The target is a Rap1a immunity protein domain-containing protein from Aestuariivirga; the sequence shown may be only one domain of it. The family takes its name from a Serratia protein that protects its bearer against a bacterial toxin.

Target sequence: MIRTSRLLSAALFALAGLAPLPASAGTVTGQQLLSLCTANMWGKGHATEAAECMGYVIGVSDTFNCIESDHGFTWDSGRGVSQPAMVASVVQWLQNHPEALQFEAHRVVGAALQAAFPCK

The site combined helical residues (Leu36 to Thr38, Ala50, Cys53, Met54, Pro84, Ala85, Val87, Ala88, Val91 and Gln95) with a loop running from Ala39 to Gly43. It was mostly greasy. Trp42 offered a broad aromatic face on the loop, and Asn40 was a polar point beside it.

The binder was a nanobody, numbered here sequentially along the chain rather than by an antibody scheme.

Starting binder: EVQLVESGGGLVQPGGSLRLSCAASGRTSSIYNIGWFRQAPGQEREFVALIRWGTGRTDYSDSAKGRFTISRDNAKNTVYLQMNSLKPEDTGVYFCAASTFPNELPDYWGQGTQVTVSS

Predicted starting complex, target first:
């Protein structure tokens, strides 16, 4: 019985609950992104979440196009898709793929934009 | 285009109840959020309640929680705001509003319906 080691384990879990301490690319999950992108813009106190959602989706979308793929994903960045429509495609994709809530959010954005706005 | 038409406003005593209706027409399949704002004289419009068109998930302002209920009748493309325990500070013009994207303020507004709570 290892009861003395539980204090150390509890401390580690407490630090994990303070996240995000280490800034690491790919630590945002599909669930976290969905939560940000569906925050209620009509109420007060959600402007930061909405801006974070938009910034994440746009930032990832700028890393790939029909010529330069990212993890095998491409998308038609030149077709004039609005930023709200990009966000909506990510939300819709996640709602149709609940298994992907555990995935890294940048892969979710890649998959969603490819599905909604494919290259020709 | 989406058109929104409110009804059900009126004069009511404090503690009373009132039910507002918002009939949506046009491209209603494009609606993501639909709900209610209100505006008292000399004030900015403030959020009251919304419902997600597809999922039925609701959200309320702090002043509405526990007293107001938003609901939807899909067959009629109509959203209702049941207002109970009304107070004089609930007085104002109530606007139906809708948006087509999740991360967006309303794109569409109704004409408004007056609610007056006074003795």

In the starting model, Asn33, Phe37, Phe47, Leu50, Ala97 and Pro106 gathered around Trp42, while the rest of CDR3 reached toward the helices. Structures and outcomes alike were computed, and no experiment has yet checked any of these effects.

## Mutant 1: A97S

Ala97, in CDR3, packed against the target's Trp42. The edit added a single hydroxyl group. Introducing A97S into the binder was predicted to lower its affinity for the target sharply, and the starting design stayed the incumbent. The model no longer placed the complex with confidence, so no new contacts could be read. One inference is that there was little room beside Trp42 for anything larger than alanine.

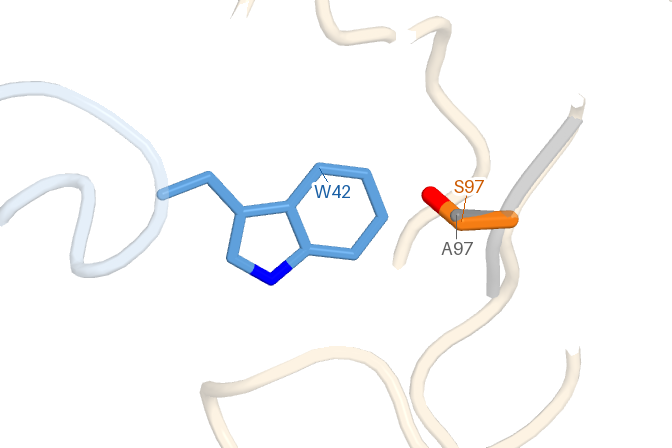
A97S beside target residue Trp42, with the old side chain in gray, the new one in orange and the target in blue, laid onto the earlier pose. Dashes in these pictures mark polar contacts in a single prediction; the discussion ignores those that don't recur across predictions.

## Mutant 2: G35A

Gly35, at the end of CDR1, made only marginal contact with Trp42. The edit gave it a methyl group. Predicted engagement of the target by the G35A mutant waned severely, and the incumbent was kept. No reliable arrangement of the two chains emerged. Alanine is only slightly larger than glycine, so the likely inference is that this spot was too tight for any side chain.

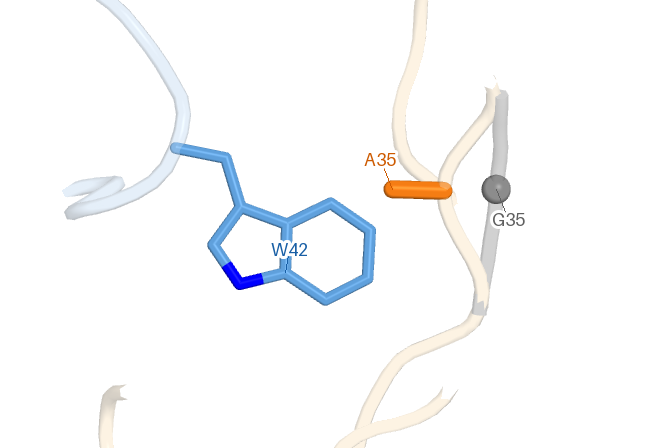
G35A near target residue Trp42, laid onto the earlier pose.

## Mutant 3: I34R/L50H

Ile34, in CDR1, grazed Trp42; Leu50, in CDR2, packed on both Asn40 and Trp42. The edits brought in a charged side chain and a polar ring. The I34R/L50H mutant was expected to lose much of its affinity for the target, and the incumbent stood. The interface could not be modelled dependably. Replacing two greasy side chains with polar ones probably suited the Trp42 surface poorly, though the pair does not show which edit did the harm.

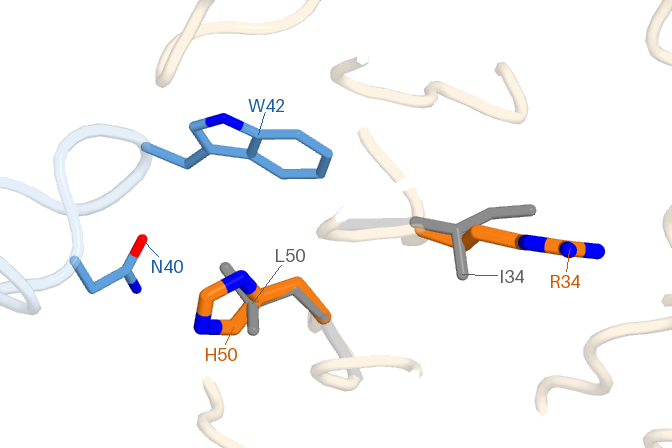
I34R and L50H with target residues Asn40 and Trp42, laid onto the earlier pose.

## Mutant 4: N33V/A97F

Asn33, in CDR1, and Ala97 both packed on Trp42. The edits made the first greasy and the second much larger. Introducing N33V/A97F was predicted to lower affinity for the target greatly, and nothing was carried forward. Again the model gave no trustworthy pose. Crowding by phenylalanine at 97 is a plausible inference, since even serine had fared badly there, but a contribution from Val33 cannot be excluded.

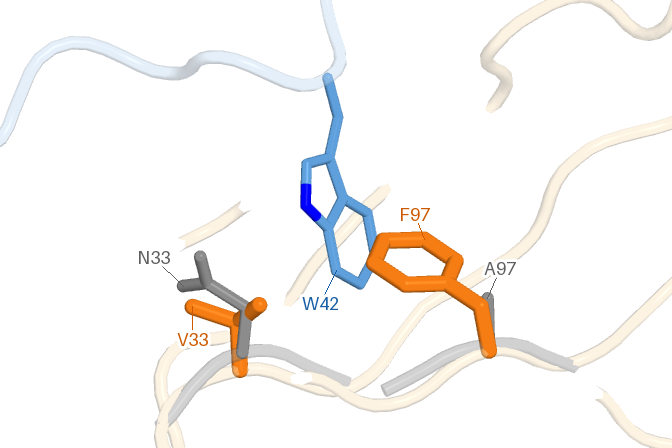
N33V and A97F around target residue Trp42, laid onto the earlier pose.

## Mutant 5: F101Y

Phe101, in CDR3, packed on the target's Pro84, Ala85 and Ala88. The edit kept the aromatic ring and added a hydroxyl. Predicted engagement of the target by the F101Y mutant persisted essentially unchanged, so the incumbent was retained. Tyr101 covered the same residues, which suggests that the ring did most of the work and the hydroxyl was tolerated.

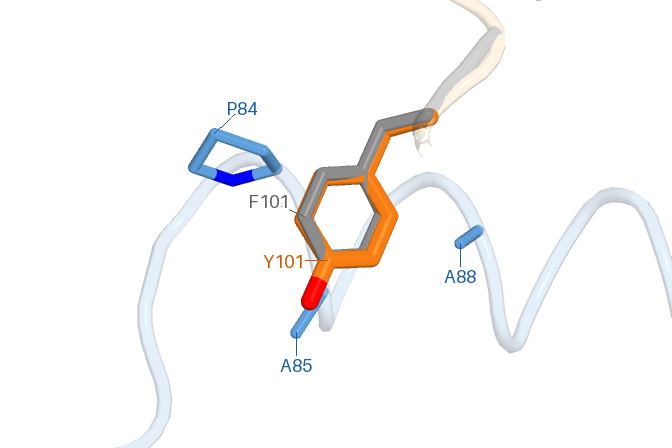
F101Y against target residues Pro84, Ala85 and Ala88.

## Mutant 6: N33D

Asn33 packed on Trp42. The edit swapped its amide for a negatively charged acid of nearly the same size. The N33D mutant was expected to keep about the affinity of the incumbent, which remained in place. Asp33 still packed on Trp42, and the binder's Glu104 additionally met Pro84. The similar size of the two side chains probably explains why the swap was tolerated.

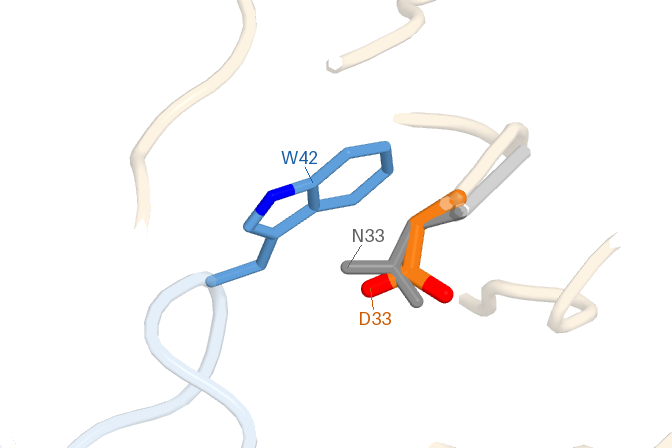
N33D beside target residue Trp42.

## Mutant 7: L50N/P102Y

Leu50 packed on Asn40 and Trp42; Pro102, in CDR3, packed on Ala88 and Val91. The edits put a polar amide at 50 and a large aromatic ring at 102. Introducing L50N/P102Y was predicted to lower affinity for the target severely, and the incumbent was unchanged. The pose became too uncertain to interpret. Losing a greasy side chain at 50 may have contributed, but the two edits were not separated.

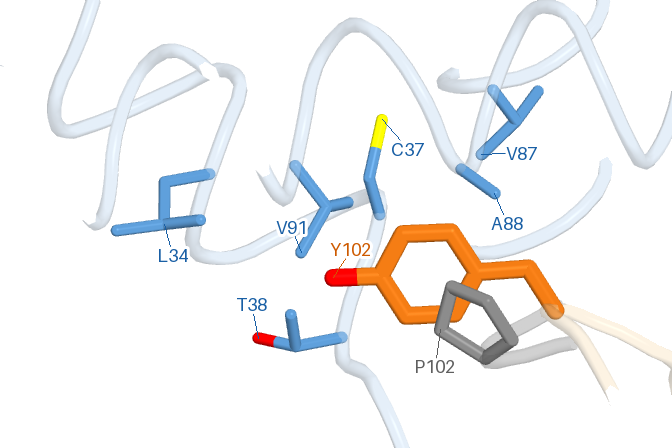
P102Y near target residues Leu34, Cys37, Thr38, Val87, Ala88 and Val91, laid onto the earlier pose.

## Mutant 8: F101Y/E104T

Phe101 packed on Pro84, Ala85 and Ala88, while the backbone of Glu104 hydrogen-bonded to Trp42. The edits revisited tyrosine at 101 and replaced the acid at 104 with a small, neutral side chain. Predicted engagement of the target by the F101Y/E104T mutant intensified, and it became the incumbent. Tyr101 held its contacts, and Thr104 kept the backbone bond while also packing on Pro84; Asn103 lost its packing on Ala50. Since F101Y alone had been neutral, the gain appeared to depend on E104T, perhaps because a charge had been removed beside a greasy surface.

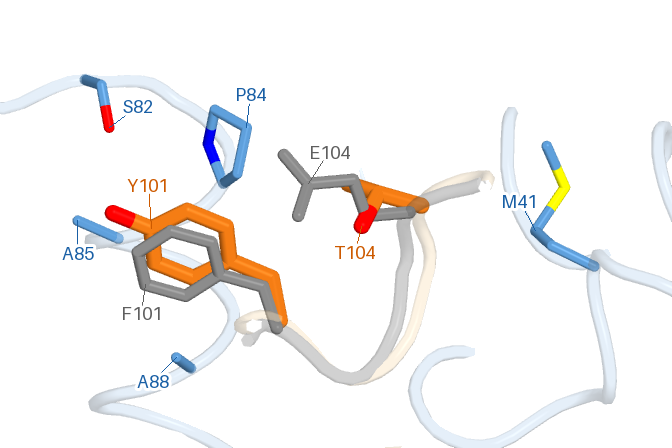
F101Y and E104T with target residues Met41, Ser82, Pro84, Ala85 and Ala88.

## Mutant 9: T104V

Thr104 packed on Pro84 and bonded to Trp42 through its backbone. The edit replaced its hydroxyl with a methyl group. The T104V mutant was expected to keep roughly the incumbent's affinity, so Thr104 stayed. Val104 preserved both interactions, and Asn103 regained packing on Ala50. The similar size of the two side chains fits this result, and the threonine hydroxyl seemed dispensable.

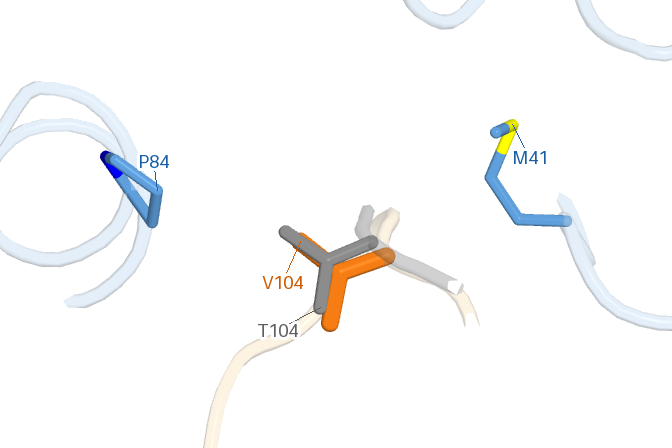
T104V near target residues Met41 and Pro84.

## Mutant 10: Y32G/D59N

Tyr32, in CDR1, lightly touched Thr38, Val91 and Gln95; Asp59, in CDR2, hydrogen-bonded to Asn40 and packed on it. The edits removed the first side chain and neutralized the second. Introducing Y32G/D59N was predicted to lower affinity for the target drastically, and the incumbent held. No dependable pose remained. Loss of the tyrosine's bulk, of the aspartate's charge, or of both could be responsible.

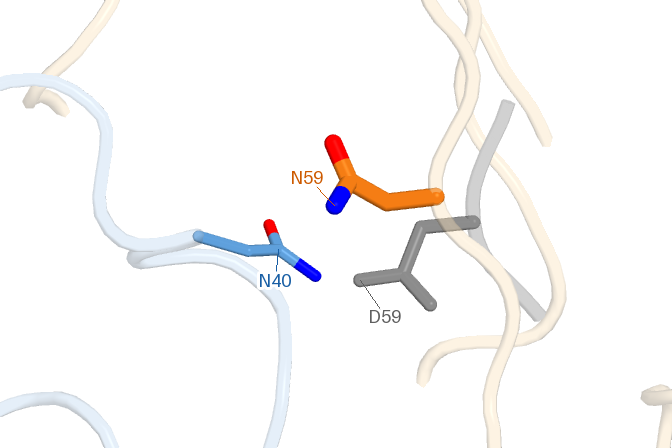
D59N beside target residue Asn40.

## Mutant 11: T104F/L105A

Thr104 packed on Pro84 and held Trp42 through its backbone; Leu105, also in CDR3, packed on Met41. The edits enlarged one neighbor and trimmed the other. Predicted engagement of the target by the T104F/L105A mutant waned heavily, leaving the incumbent as it was. The model could not settle on an interface. Too much bulk at 104 and too little at 105 are both plausible causes.

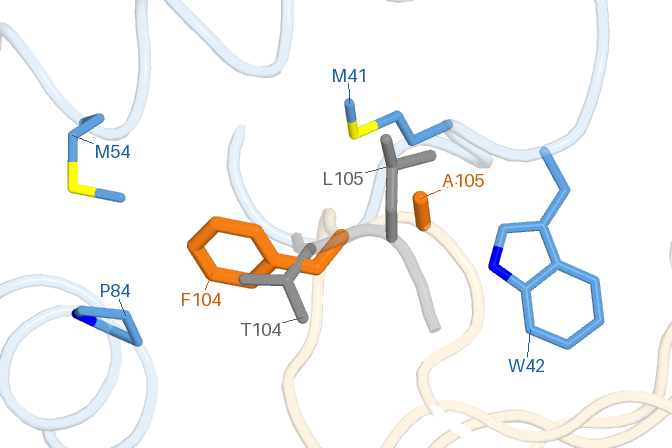
T104F and L105A with target residues Met41, Trp42, Met54 and Pro84.

## Mutant 12: N103L

Asn103, in CDR3, only brushed a greasy pocket formed by Cys37, Met41, Ala50, Cys53, Met54 and Val87. The edit exchanged its polar amide for a branched aliphatic chain. The N103L mutant was expected to gain affinity for the target, and it became the incumbent. Leu103 packed firmly on Cys37, Ala39, Met41, Ala50, Cys53 and Val87, although Leu105 lost its packing on Met41. A greasy side chain probably suited this pocket better than an amide.

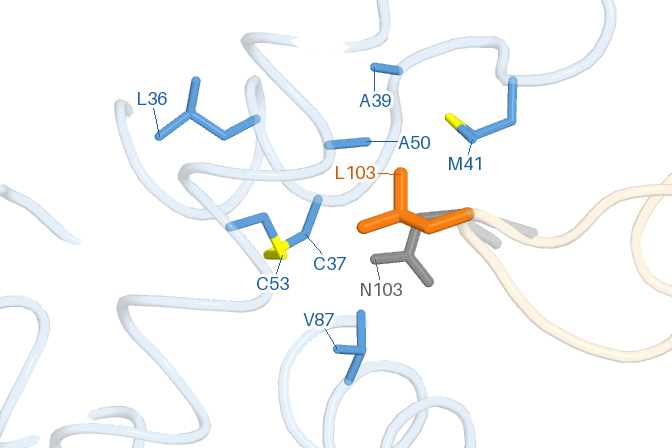
N103L among target residues Leu36, Cys37, Ala39, Met41, Ala50, Cys53 and Val87.

## Mutant 13: R52N/A98Y

The side chain of Arg52, in CDR2, hydrogen-bonded to the backbone of Thr38; Ala98, in CDR3, barely reached Trp42. The edits shortened the first and greatly enlarged the second. Introducing R52N/A98Y was predicted to raise affinity for the target, and the pair was carried forward as the incumbent. Yet Asn52 made no lasting contact, Tyr98 still only grazed Trp42, and Ala97 lost its packing there. The contacts do not explain the gain, nor can it be assigned to either edit.

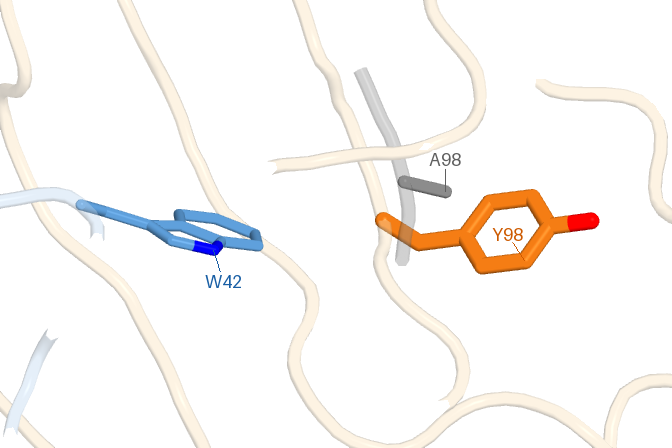
A98Y near target residue Trp42.

## Mutant 14: L103F

Leu103 filled the pocket lined by Cys37, Ala39, Met41, Ala50, Cys53 and Val87. The edit replaced it with a larger aromatic ring. Predicted engagement of the target by the L103F mutant waned markedly, and Leu103 was kept. This happened even though Phe103 still packed in the pocket, Tyr32 and Arg57 gained hydrogen bonds to the backbones of Cys37 and Ser35, and Leu50 packed on Asn40. Pro102 did lose Val91. The ring may have been too bulky for the pocket, but the contacts alone do not settle it.

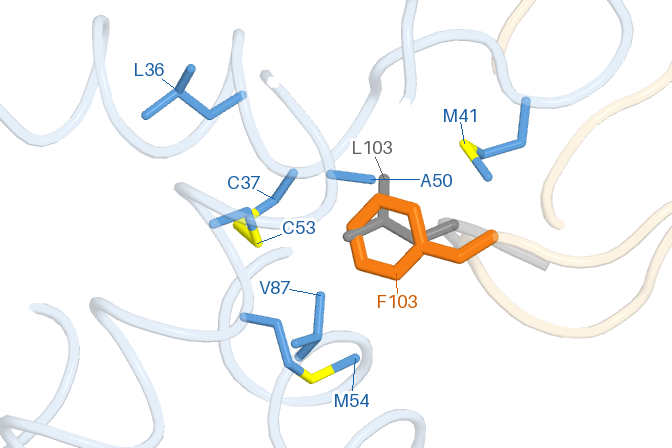
L103F among target residues Leu36, Cys37, Met41, Ala50, Cys53, Met54 and Val87.

## Mutant 15: L50N/P102K

Leu50 packed on Trp42, and Pro102 on Val87, Ala88 and Val91. The edits placed an amide at 50 and a long, positively charged chain at 102. The L50N/P102K mutant was expected to lose a great deal of affinity for the target, and the incumbent survived. Its pose could not be trusted. Polar groups facing greasy surfaces are a reasonable suspicion, with the blame undivided between the two.

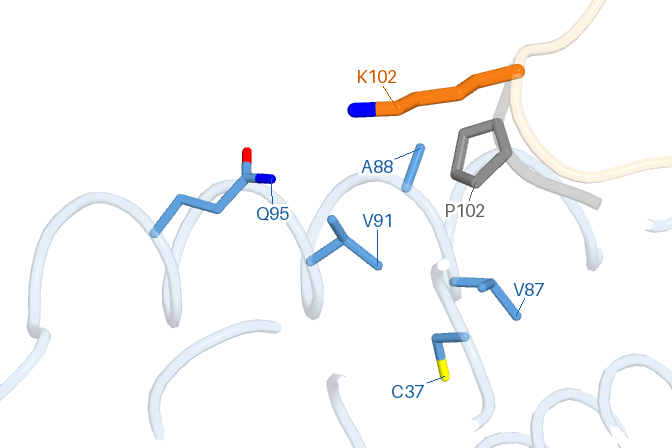
P102K near target residues Cys37, Val87, Ala88, Val91 and Gln95, laid onto the earlier pose.

## Mutant 16: T104M

Thr104 packed on Pro84 and used its backbone to bond with Trp42. The edit installed a longer, flexible, greasy chain. Introducing T104M was predicted to keep affinity for the target about level, so the incumbent did not change. Met104 reproduced both interactions. Position 104 seemed to accept different uncharged side chains, probably because its bond to Trp42 came from the backbone.

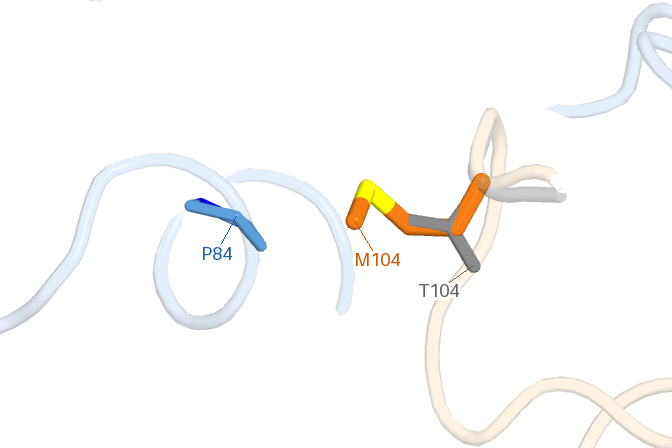
T104M against target residue Pro84.

## Mutant 17: L50N/T55H

Leu50 packed on Trp42, and Thr55, in CDR2, barely met Gln95. The edits offered polar groups at both positions. Predicted engagement of the target by the L50N/T55H mutant waned, and neither edit was adopted. Asn50 nevertheless hydrogen-bonded to Asn40 and still packed on Trp42, while His55 hydrogen-bonded to Gln95. The new bonds evidently did not compensate in the model; reduced greasy contact at 50 is one possible reason.

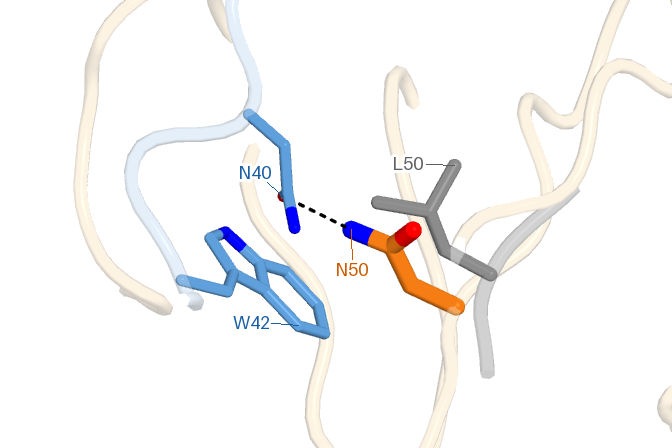
L50N with target residues Asn40 and Trp42.

## Mutant 18: L105V/P106I

Leu105 and Pro106, at the end of CDR3, both packed on Trp42. The edits shortened the first side chain and replaced the second's ring with an open, branched chain. The L105V/P106I mutant was expected to lose affinity for the target, and the incumbent remained. Ile106 still packed on Trp42, but Val105 made no stable contact, Leu103 lost Val87, and Thr104 lost its backbone bond to Trp42. The shorter valine probably reached Trp42 less well, though the effect of Ile106 was not isolated.

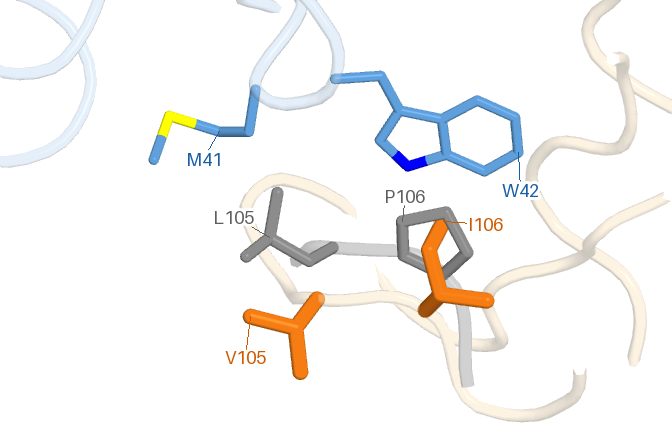
L105V and P106I with target residues Met41 and Trp42.

## Mutant 19: L103I

Leu103 packed on Cys37, Ala39, Met41, Ala50, Cys53 and Val87. The edit moved the branch point of the side chain without changing its size. Introducing L103I was predicted to keep affinity for the target much the same, and Leu103 was retained. Ile103 gave up Ala39 and Met41 but picked up Met54. Equal size and greasiness probably account for the near tie.

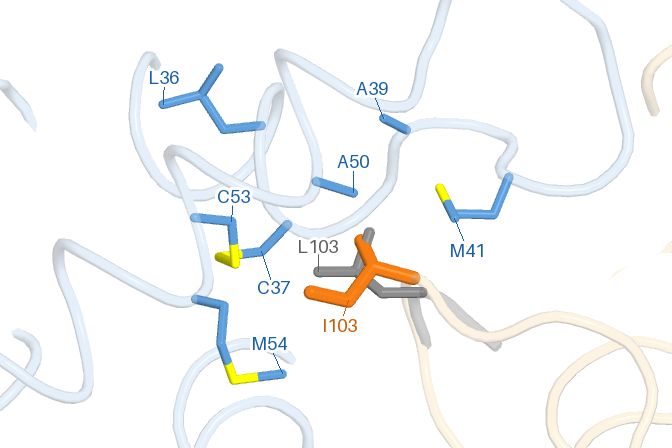
L103I among target residues Leu36, Cys37, Ala39, Met41, Ala50, Cys53 and Met54.

## The design that stood at the end

The best design overall was the R52N/A98Y mutant, which also carried F101Y, E104T and N103L. It was predicted to bind far better than the starting binder, through a confidently modelled interface.

Final binder: EVQLVESGGGLVQPGGSLRLSCAASGRTSSIYNIGWFRQAPGQEREFVALINWGTGRTDYSDSAKGRFTISRDNAKNTVYLQMNSLKPEDTGVYFCAYSTYPLTLPDYWGQGTQVTVSS

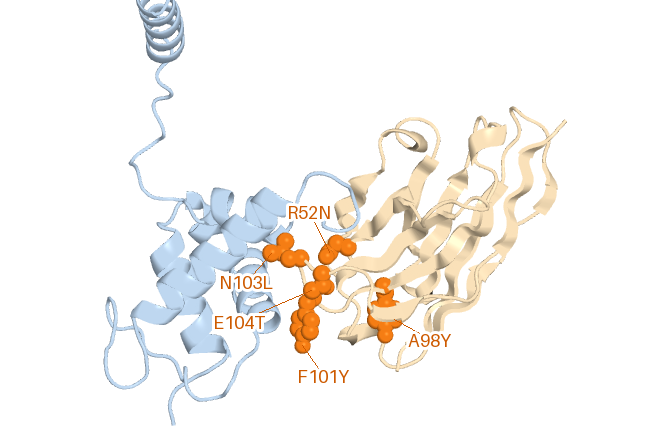
The whole final complex, with the target in pale blue, the binder in pale orange and the side chains that differ from the start as orange spheres.

## What this target wants from a binder

The predictions favor a binder that surrounds Trp42 and fills the greasy pocket beside it. Position 103 carries the pocket: leucine or isoleucine suited it, asparagine was weaker, and phenylalanine was much worse. Position 101 wants an aromatic ring, either phenylalanine or tyrosine, against Pro84 and Ala85. At 104, threonine, valine and methionine were interchangeable, and replacing glutamate appeared helpful, at least alongside Tyr101.

Around Trp42, the predictions favor keeping Gly35 and Ala97 small. Asparagine or aspartate served at 33. Leu50 looks worth keeping, since every pair that replaced it with a polar residue lost ground, although its own share was never isolated. The same caution applies to Pro102, Leu105 and Pro106, and to Tyr32 and Asp59, the latter being the binder's polar link to Asn40. Asn52 and Tyr98 are best kept together until they are tested apart, because their joint gain remains unexplained.

The main things to avoid are added bulk at 35 or 97, an oversized ring at 103, and polar replacements at 50. Extra hydrogen bonds or contacts are not enough by themselves: some mutants gained them and were still predicted to bind less well.